A protein surface rich in charged and polar groups is already well served by water, and a binder has to compensate for the water it displaces. That was the problem on this acyl-CoA thioester hydrolase from Bacillaceae, where the site mixed acidic, basic and a few nonpolar side chains across helices, loops and a stretch of strand.

Target sequence: MHKTTSRIQIRYGETDQMGVVYHANYVIYLEIGRTDFLASLGFKYNEMEESGYVSPVLSIDVHYKKALRYGDTATVYTWLEAYDGLKMTYGYTIVNENGETAVAAKSVHLCVTREGFRPVRVRTAFPELNKAYKLVLEGDA

Starting nanobody (VHH): EVQLVESGGGLVQTGDSLRLSCAASGSDSPFLVMAWFRQAPGKQRELVARVYLRGLTFYADFAKVRFTISRDTAKQTVYLQMSSLRPEDTAVYYCAVIENPNYYWGQGTQVTVSS

Co-folded model of the target and the binder:
């Protein structure tokens, strides 16, 4: 399974009054990981947008296990959990410096036209991305 | 550190073929993606082709018919076979590898196609 890593240096502004990362900021870390996952396959998110398609989030499922604090370095592991040609499900773990899981998450995404937000198959919008996703989902990339 | 060394560039005539090579070093694991880009004078650098570790390829529209990308994973080397060269193919050709999530670039090799 192709997994990408993204390093996050926790900043003071991302923490709450107790000195831990405010829960909403973990969603931003997931986005960083997802962007790096696309880049690892040679794709830039803005190419999709320039070609007339966008990828809205349908759902995010986040499980908080351990706190992260200002000054910590966290690692986001990102992979393609499922792909059916229409929906993309990404899996994530965020780990602390000791390799302990701070967050486990999944997100579900759709490819839609930029104008009108009509669902499209990835094969139609981005045939090369479709091939790359099938390749990495098979676990031998 | 990742290092890329391109070779095979030169001056050729319209209609000729040319094979570019790029040897990558500085990683203990094979690169998932290796690629060729080019930059003509006064233009932005553009993708020519990329090849994945398991052989999946992607080509820019201008390259689909005349160019072939391939790789030798054991040598960590990527090739670009260019056929039926035209003056508009004149550019510096850059080798690239992607190592999560960064691109690493070679110094480039000049290809000049005379009419």
């Amino acid at each position: 399974m192709h997994k990408t890593t993204s390093r996050i240096q926790i900043r003071y502004g991302e923490t709450d009054q107790m000195g831990v990362v405010y829960h909403a900021n973990y969603v931003i870390y997931l986005e960083i990981g997802r962007t790096d996952f696309l880049a690892s396959l040679g794709f830039k998110y803005n190419e999709m947008e320039e070609s007339g398609y966008v990828s809205p989030v349908l759902s995010i499922d986040v499980h908080y296990k351990k706190a992260l604090r200002y000054g910590d370095t966290a690692t986001v592991y990102t992979w393609l959990e499922a792909y059916d040609g229409l929906k993309m499900t990404y899996g994530y773990t965020i780990v602390n410096e000791n390799g302990e899981t701070a967050v486990a998450a999944k997100s579900v995404h759709l490819c839609v036209t930029r104008e009108g937000f009509r669902p499209v198959r990835v094969r139609t919008a981005f045939p090369e991305l479709n091939k790359a996703y099938k390749l990495v989902l098979e676990g031998d990339a | 550190e990742v290092q890329l060394v391109e070779s095979g560039g030169g001056l050729v005539q319209t209609g000729d073929s040319l094979r570019l090579s790029c040897a990558a070093s500085g990683s203990d694991s094979p690169f998932l993606v290796m690629a060729w880009f080019r930059q003509a004078p006064g233009k932005q650098r553009e993708l020519v082709a990329r090849v994945y570790l398991r052989g999946l390829t992607f080509y820019a529209d201008f390259a689909k018919v005349r160019f072939t990308i391939s790789r030798d994973t054991a040598k960590q080397t990527v090739y670009l076979q260019m056929s039926s060269l035209r003056p508009e193919d004149t550019a510096v050709y850059y080798c690239a590898v992607i190592e999560n999530p960064n691109y690493y670039w070679g110094q480039g090799t000049q290809v000049t196609v005379s009419s």

Every structure and outcome described here was computed, and none came from a measurement. Residues are numbered sequentially along each chain, not by an antibody scheme, and CDR1 to CDR3 are the nanobody's binding loops. At each step a script edited the baseline, meaning the best design so far. The first baseline was the starting nanobody, which the model could not place on the target with confidence.

## Step 1: Arg50

Editing arginine 50 to asparagine, in the binder's CDR2, made the design less likely to bind, by the model. A long, positively charged side chain became a short, neutral amide. Neither version had a dependable position on the target, so no particular contact could be blamed, and the edit was dropped.

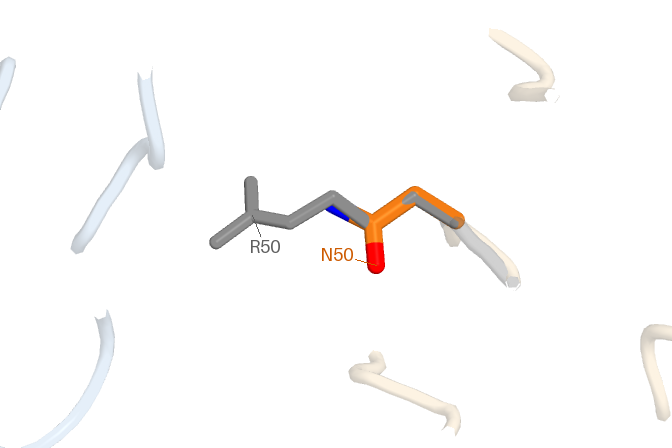
Arginine 50 to asparagine, with the old binder laid onto the new pose, the old side chain gray and the new one orange; target residues, blue in the close-ups, are too distant to appear here. In every panel, a dashed line is a polar contact in that particular model; the discussion ignores those that don't recur across predictions.

## Step 2: Arg50 and Tyr52

Two CDR2 edits, arginine 50 to phenylalanine and tyrosine 52 to leucine, together ranked lower than the baseline. They removed a charge and a hydroxyl, leaving side chains unable to form ordinary hydrogen bonds. The placement remained uncertain, and the effects of the two could not be separated. Neither was kept.

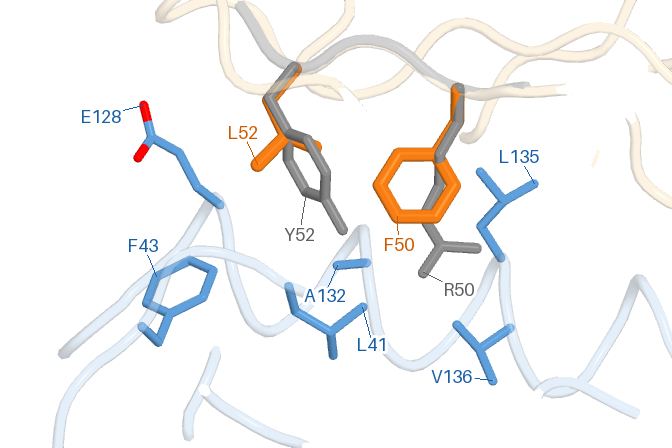
Arginine 50 to phenylalanine and tyrosine 52 to leucine, with the old binder laid onto the new pose near target Leu41, Phe43, Glu128 and Leu135.

## Step 3: Leu32

In CDR1, leucine 32 to valine decreased predicted affinity. Valine is also nonpolar, but it is shorter and branches closer to the backbone. With no reliable complex, it was unclear whether the lost reach mattered. The binder retained Leu32.

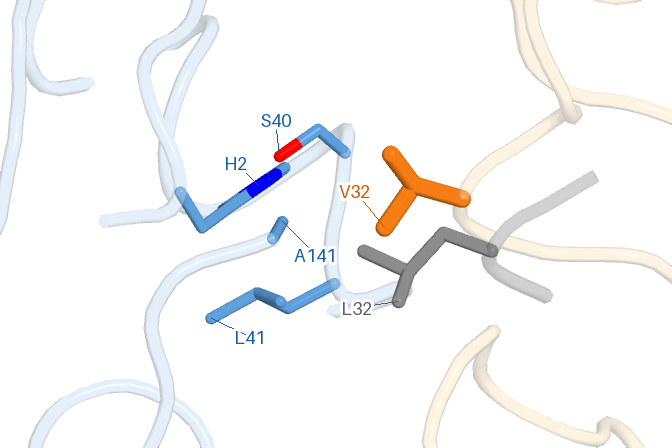
Leucine 32 to valine, with target His2, Ser40, Leu41 and Ala141.

## Step 4: Arg50

The edit of arginine 50 to proline underperformed in silico and was discarded. Proline restricts the backbone and lacks an amide hydrogen, so it may have disturbed the base of CDR2. No trustworthy contacts were available to show an effect at the interface.

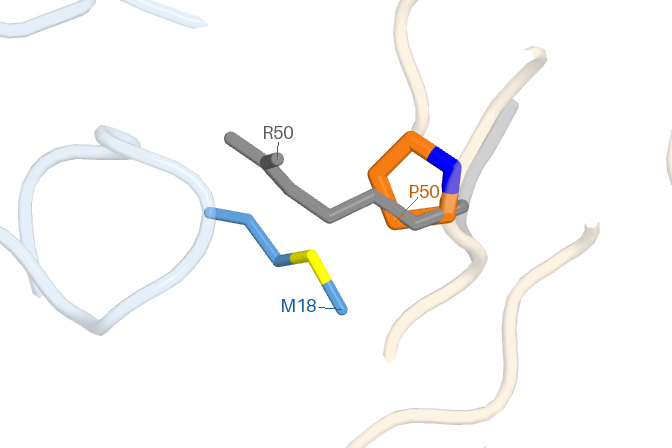
Arginine 50 to proline, with the old binder superimposed on the new pose and target Met18 drawn.

## Step 5: Leu53

Changing leucine 53 to tyrosine, in CDR2, was predicted to impair binding. Tyrosine is common in antibody interfaces because it offers both a broad ring and a hydroxyl, but here it brought no settled binding arrangement. The baseline stayed as it was.

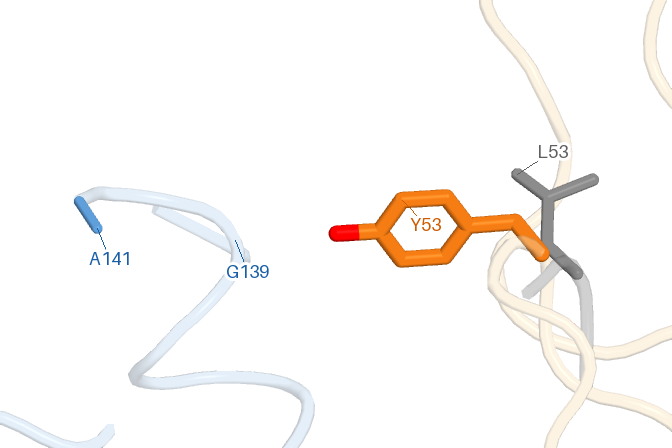
Leucine 53 to tyrosine, with target Gly139 and Ala141.

## Step 6: Leu32

With leucine 32 to glutamine, the design ranked lower and was set aside. The edit put a polar amide into CDR1 in place of a hydrocarbon. Such a group is costlier to bury, although the docking was too doubtful to say whether it was buried at all.

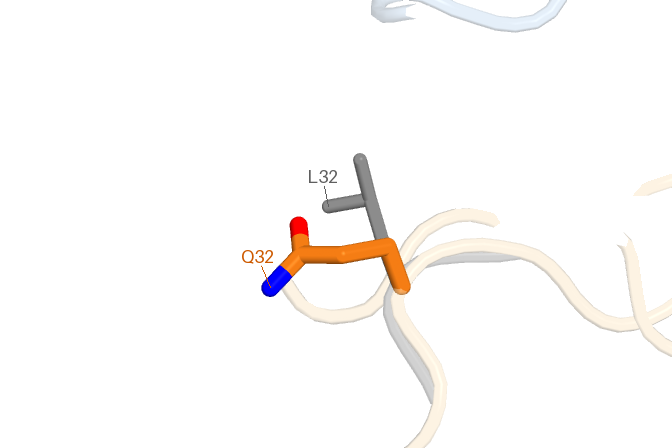
Leucine 32 to glutamine, with the old binder laid onto the new pose and no target residue near enough to draw.

## Step 7: Tyr52 and Leu53

Tyrosine 52 to leucine and leucine 53 to serine, made together, decreased predicted affinity. Both neighbouring CDR2 side chains became smaller, reducing the surface available for packing. The model again found no convincing placement, so the cause stayed open and both edits were dropped.

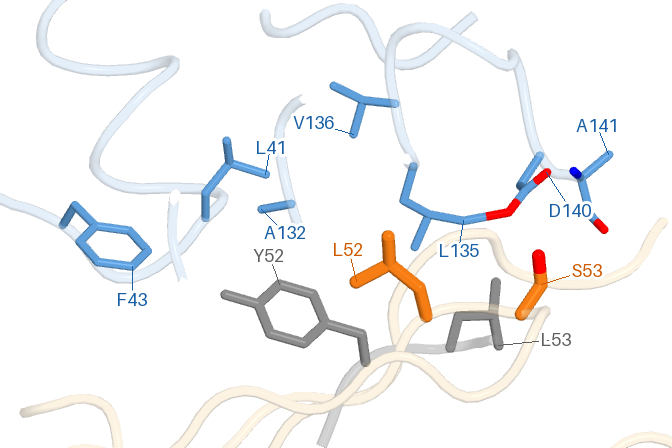
Tyrosine 52 to leucine and leucine 53 to serine, with target residues including Leu41, Phe43, Leu135 and Asp140.

## Step 8: Leu56 and Ile98

Pairing leucine 56 to isoleucine in CDR2 with isoleucine 98 to valine in CDR3 left the nanobody less likely to bind, by the model. These were conservative edits, one moving a branch and the other removing a carbon. There were no dependable contacts to explain the result, and neither was carried forward.

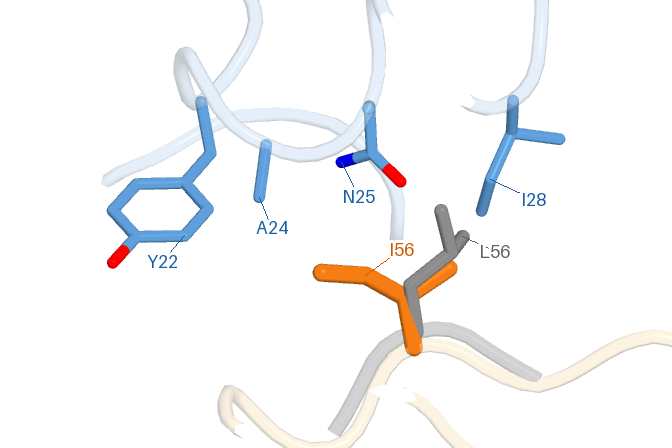
Leucine 56 to isoleucine, with the old binder laid onto the new pose near target Tyr22, Ala24, Asn25 and Ile28.

## Step 9: Tyr52

On its own, tyrosine 52 to isoleucine underperformed the baseline in silico. Earlier edits at this position had come in pairs, whereas this one isolated the replacement of the tyrosine. It suggested that the ring or its hydroxyl was useful, though the uncertain complex could not show how. Tyr52 stayed.

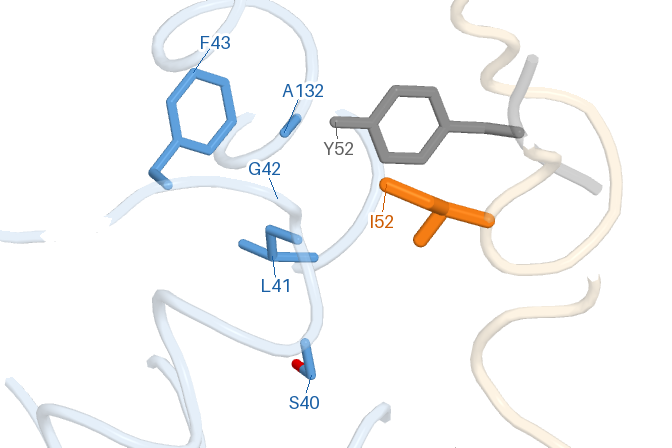
Tyrosine 52 to isoleucine, with target Ser40, Leu41, Gly42, Phe43 and Ala132.

## Step 10: Asn100

In CDR3, asparagine 100 to tyrosine was predicted to impair binding. A compact amide that can both donate and accept hydrogen bonds gave way to a bulky aromatic group. Neither design docked reliably enough for a structural explanation, and the starting nanobody remained the baseline.

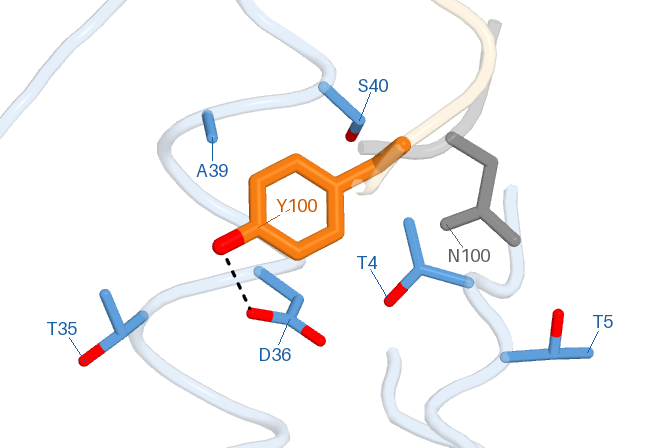
Asparagine 100 to tyrosine, with target residues including Thr4, Thr5, Asp36 and Ser40.

## Step 11: Pro101

Editing proline 101 to valine, also in CDR3, greatly increased predicted affinity. The model now placed the nanobody with confidence, with its Val101 resting against Asp36 on a target helix.

That contact alone seemed a thin explanation for so large a change. Replacing proline also frees the backbone from its ring, so a plausible inference was that CDR3 could now adopt a shape that fitted the target, with valine supplying a compact packing surface. This design became the baseline.

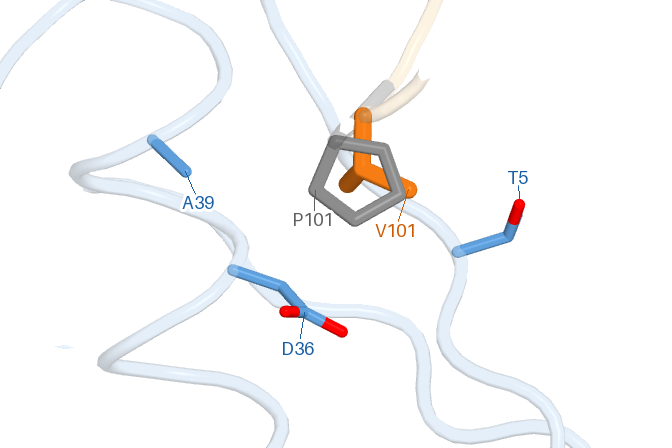
Proline 101 to valine, with target Thr5, Asp36 and Ala39.

## Step 12: Leu32 and Phe58

The combination of leucine 32 to histidine in CDR1 and phenylalanine 58 to aspartate in CDR2 ranked far lower. In the baseline, the binder's Leu32 lay against target His2, and its Phe58 against target Glu128. After the edits, the complex was no longer well defined.

Aspartate would have brought a negative charge toward Glu128 while removing a flat packing surface, and histidine made position 32 more polar. Either could have been responsible, and both were rejected.

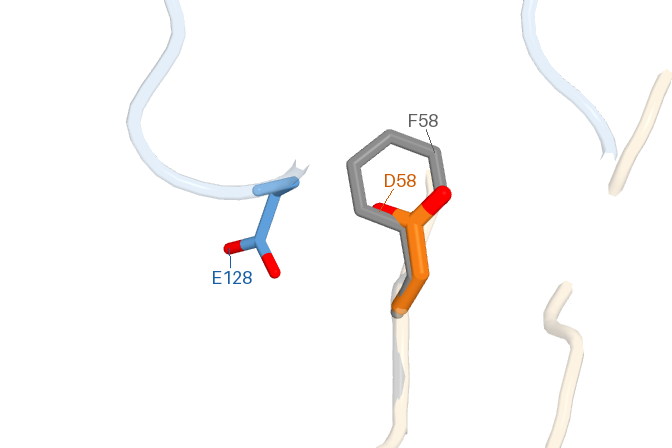
Phenylalanine 58 to aspartate, with the variant laid onto the earlier design's pose beside target Glu128.

## Step 13: Arg54 and Asn102

Arginine 54 to lysine in CDR2, together with asparagine 102 to aspartate in CDR3, was predicted to improve binding. Arg54 had touched target Leu135 and Gly139 and hydrogen-bonded to the backbone of each. Lys54 kept the Gly139 bond and the packing against Leu135, and also met target Asp140, an acidic neighbour compatible with its charge. Elsewhere, the binder's Leu32 gained contact with target Leu41.

Position 102 had no persistent partner on the target before or after. The new leucine pairing may have outweighed the lost hydrogen bond, but neither edit could be credited alone. Both entered the baseline.

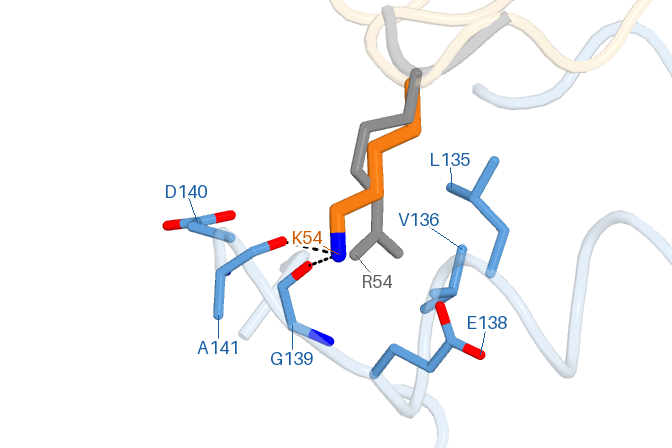
Arginine 54 to lysine, with target residues including Leu135, Glu138, Gly139 and Asp140.

## Step 14: Tyr103

With tyrosine 103 to tryptophan, in CDR3, the design outperformed the baseline in silico. Both rings only grazed target Gly42, so direct contact did not explain the gain.

The differences appeared in CDR2, where the binder's Arg50 formed a salt bridge with target Glu128 and its Phe58 gained packing against target Lys131. The larger ring may have adjusted how the loops sat on the target, an example of how an edit can act away from its own position. Trp103 was carried forward.

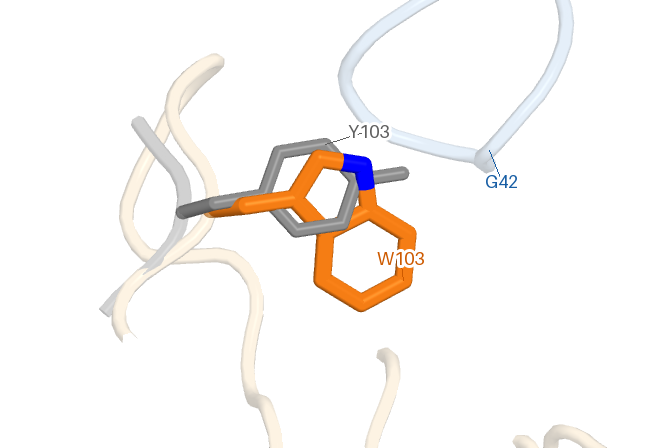
Tyrosine 103 to tryptophan, with target Gly42.

## Step 15: Tyr52 and Phe58

Tyrosine 52 to isoleucine and phenylalanine 58 to tryptophan made the design far less likely to bind, by the model. Tyr52 had both leaned on target Leu41 and hydrogen-bonded to its backbone, whereas Ile52, with no hydroxyl, scarcely reached it. Phe58 had lain against target Glu128 and Lys131, but the larger Trp58 only brushed Glu128.

The binder's Arg50 also lost its salt bridge and its packing against target Gly42, and Leu32 parted from Leu41. New contacts from binder Leu53 to target Leu135 and Val136 did not compensate. The pattern suggested a shifted interface. Ile52 had ranked lower by itself in step 9, but its share of this loss was unknown. Neither edit was kept.

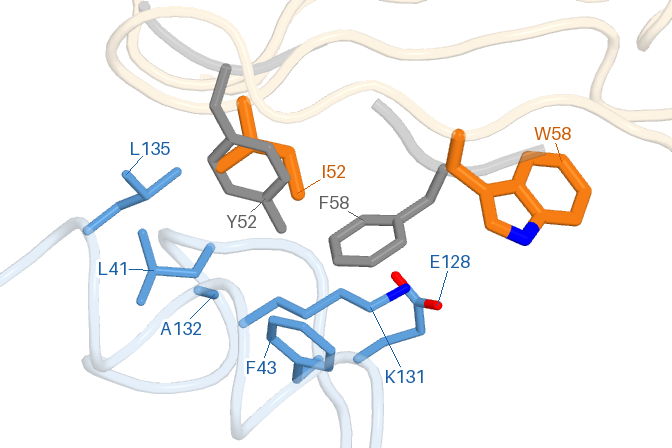
Tyrosine 52 to isoleucine and phenylalanine 58 to tryptophan, with target residues including Leu41, Glu128, Lys131 and Leu135.

## Step 16: Val101

Changing valine 101 to leucine sharply decreased predicted affinity. In the baseline, Val101 sat against target Thr4 and Asp36, and leucine kept both while extending to Ser40. However, the binder's Leu32 exchanged target His2 and Leu41 for Ala141, and its Arg50 stopped packing against target Gly42.

The longer side chain may have acted as a wedge, gaining contact locally while displacing the other loops. The baseline retained Val101.

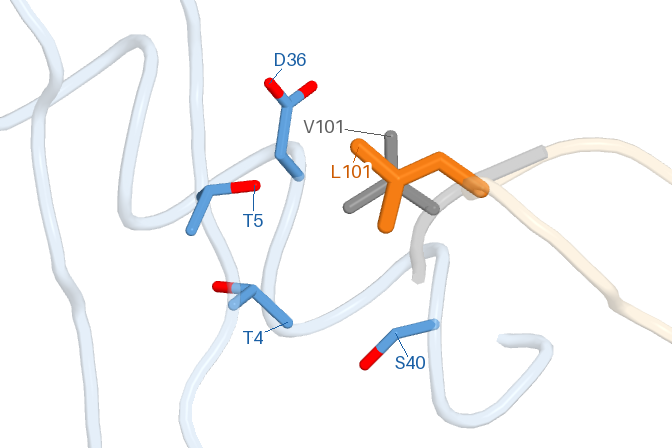
Valine 101 to leucine, with target Thr4, Thr5, Asp36 and Ser40.

## Step 17: Leu32

The CDR1 edit of leucine 32 to lysine ranked far lower and was discarded. Lysine still touched target His2 but lost the contact with target Leu41. Two leucines can shield each other from water, while a lysine's charged tip needs solvent or a polar partner. A preference for a nonpolar side chain of sufficient reach would also fit the earlier results with valine and glutamine.

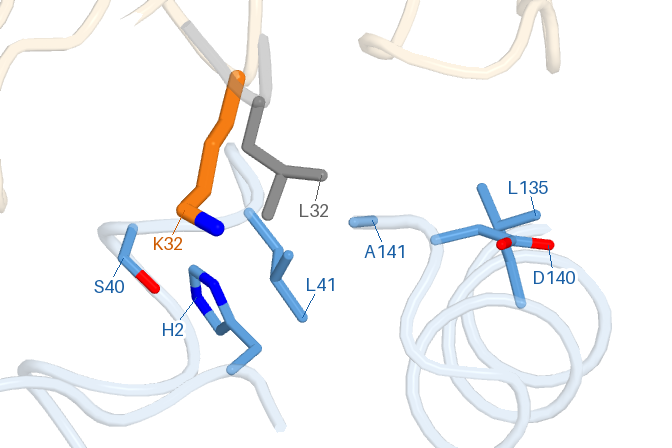
Leucine 32 to lysine, with target residues including His2, Leu41, Leu135 and Asp140.

## Step 18: Val101

Valine 101 to threonine was predicted to impair binding, though less severely than leucine had been. Threonine has nearly the shape of valine and preserved the contacts with target Thr4 and Asp36, but the binder's Lys54 lost its hydrogen bond to the backbone of target Gly139.

Swapping a methyl for a hydroxyl may have partly buried a polar group without giving it a partner. How that related to the change at Lys54 was unclear. The edit was not kept.

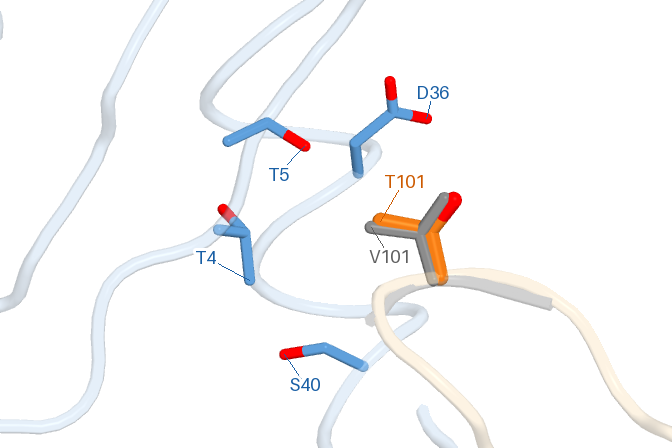
Valine 101 to threonine, with target Thr4, Thr5, Asp36 and Ser40.

## The resulting design

The best design overall came from step 14 and ranked far higher than the start, with a confidently predicted interface. It carried arginine 54 to lysine, proline 101 to valine, asparagine 102 to aspartate and tyrosine 103 to tryptophan.

Final sequence: EVQLVESGGGLVQTGDSLRLSCAASGSDSPFLVMAWFRQAPGKQRELVARVYLKGLTFYADFAKVRFTISRDTAKQTVYLQMSSLRPEDTAVYYCAVIENVDWYWGQGTQVTVSS

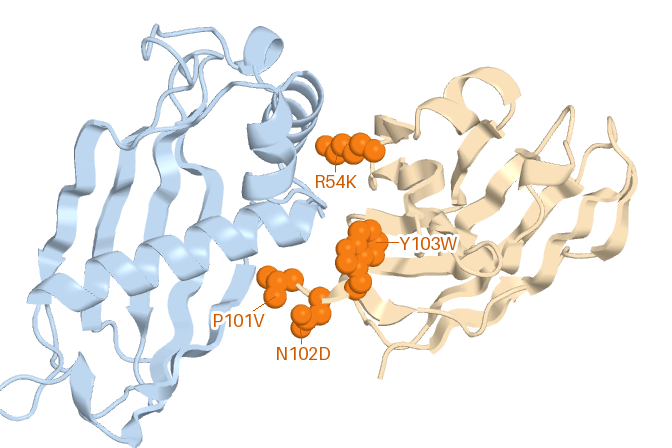
The whole final complex, with the target pale blue, the binder pale orange and the side chains that differ from the start as orange spheres.

## What the target wanted from a binder

The predictions favored nonpolar packing around target Leu41, supported by hydrogen bonds to the target's backbone. The binder's Leu32, Val33 and Tyr52 gathered on that leucine, with Tyr52 also bonding to its backbone. Arg50 offered a long, positive side chain that reached both the backbone of target Gly42 and the charge of Glu128. Along the target's helix from Glu128 to Leu135, the binder's Leu56 and Phe58 supplied nonpolar surface, while Lys54 touched Leu135 and bonded to the backbone of Gly139.

In CDR3, the model preferred a small, nonpolar valine at position 101, against target Thr4 and Asp36. Nearby, Ile98 met target Ser40, and Asn100 hydrogen-bonded to target Thr5. Tryptophan was favored over tyrosine at 103, apparently indirectly, while Lys54 and Asp102 were supported only as a pair.

The predictions argued against proline, extra length or polarity at binder position 101, against shorter, polar or charged side chains at 32, and against replacing Arg50 or Tyr52. Tyrosine at 53 or 100 also ranked lower, though before the pose was settled. Aspartate and tryptophan at 58 appeared only in paired edits, but both pairs ranked far lower, leaving phenylalanine the best-supported choice there.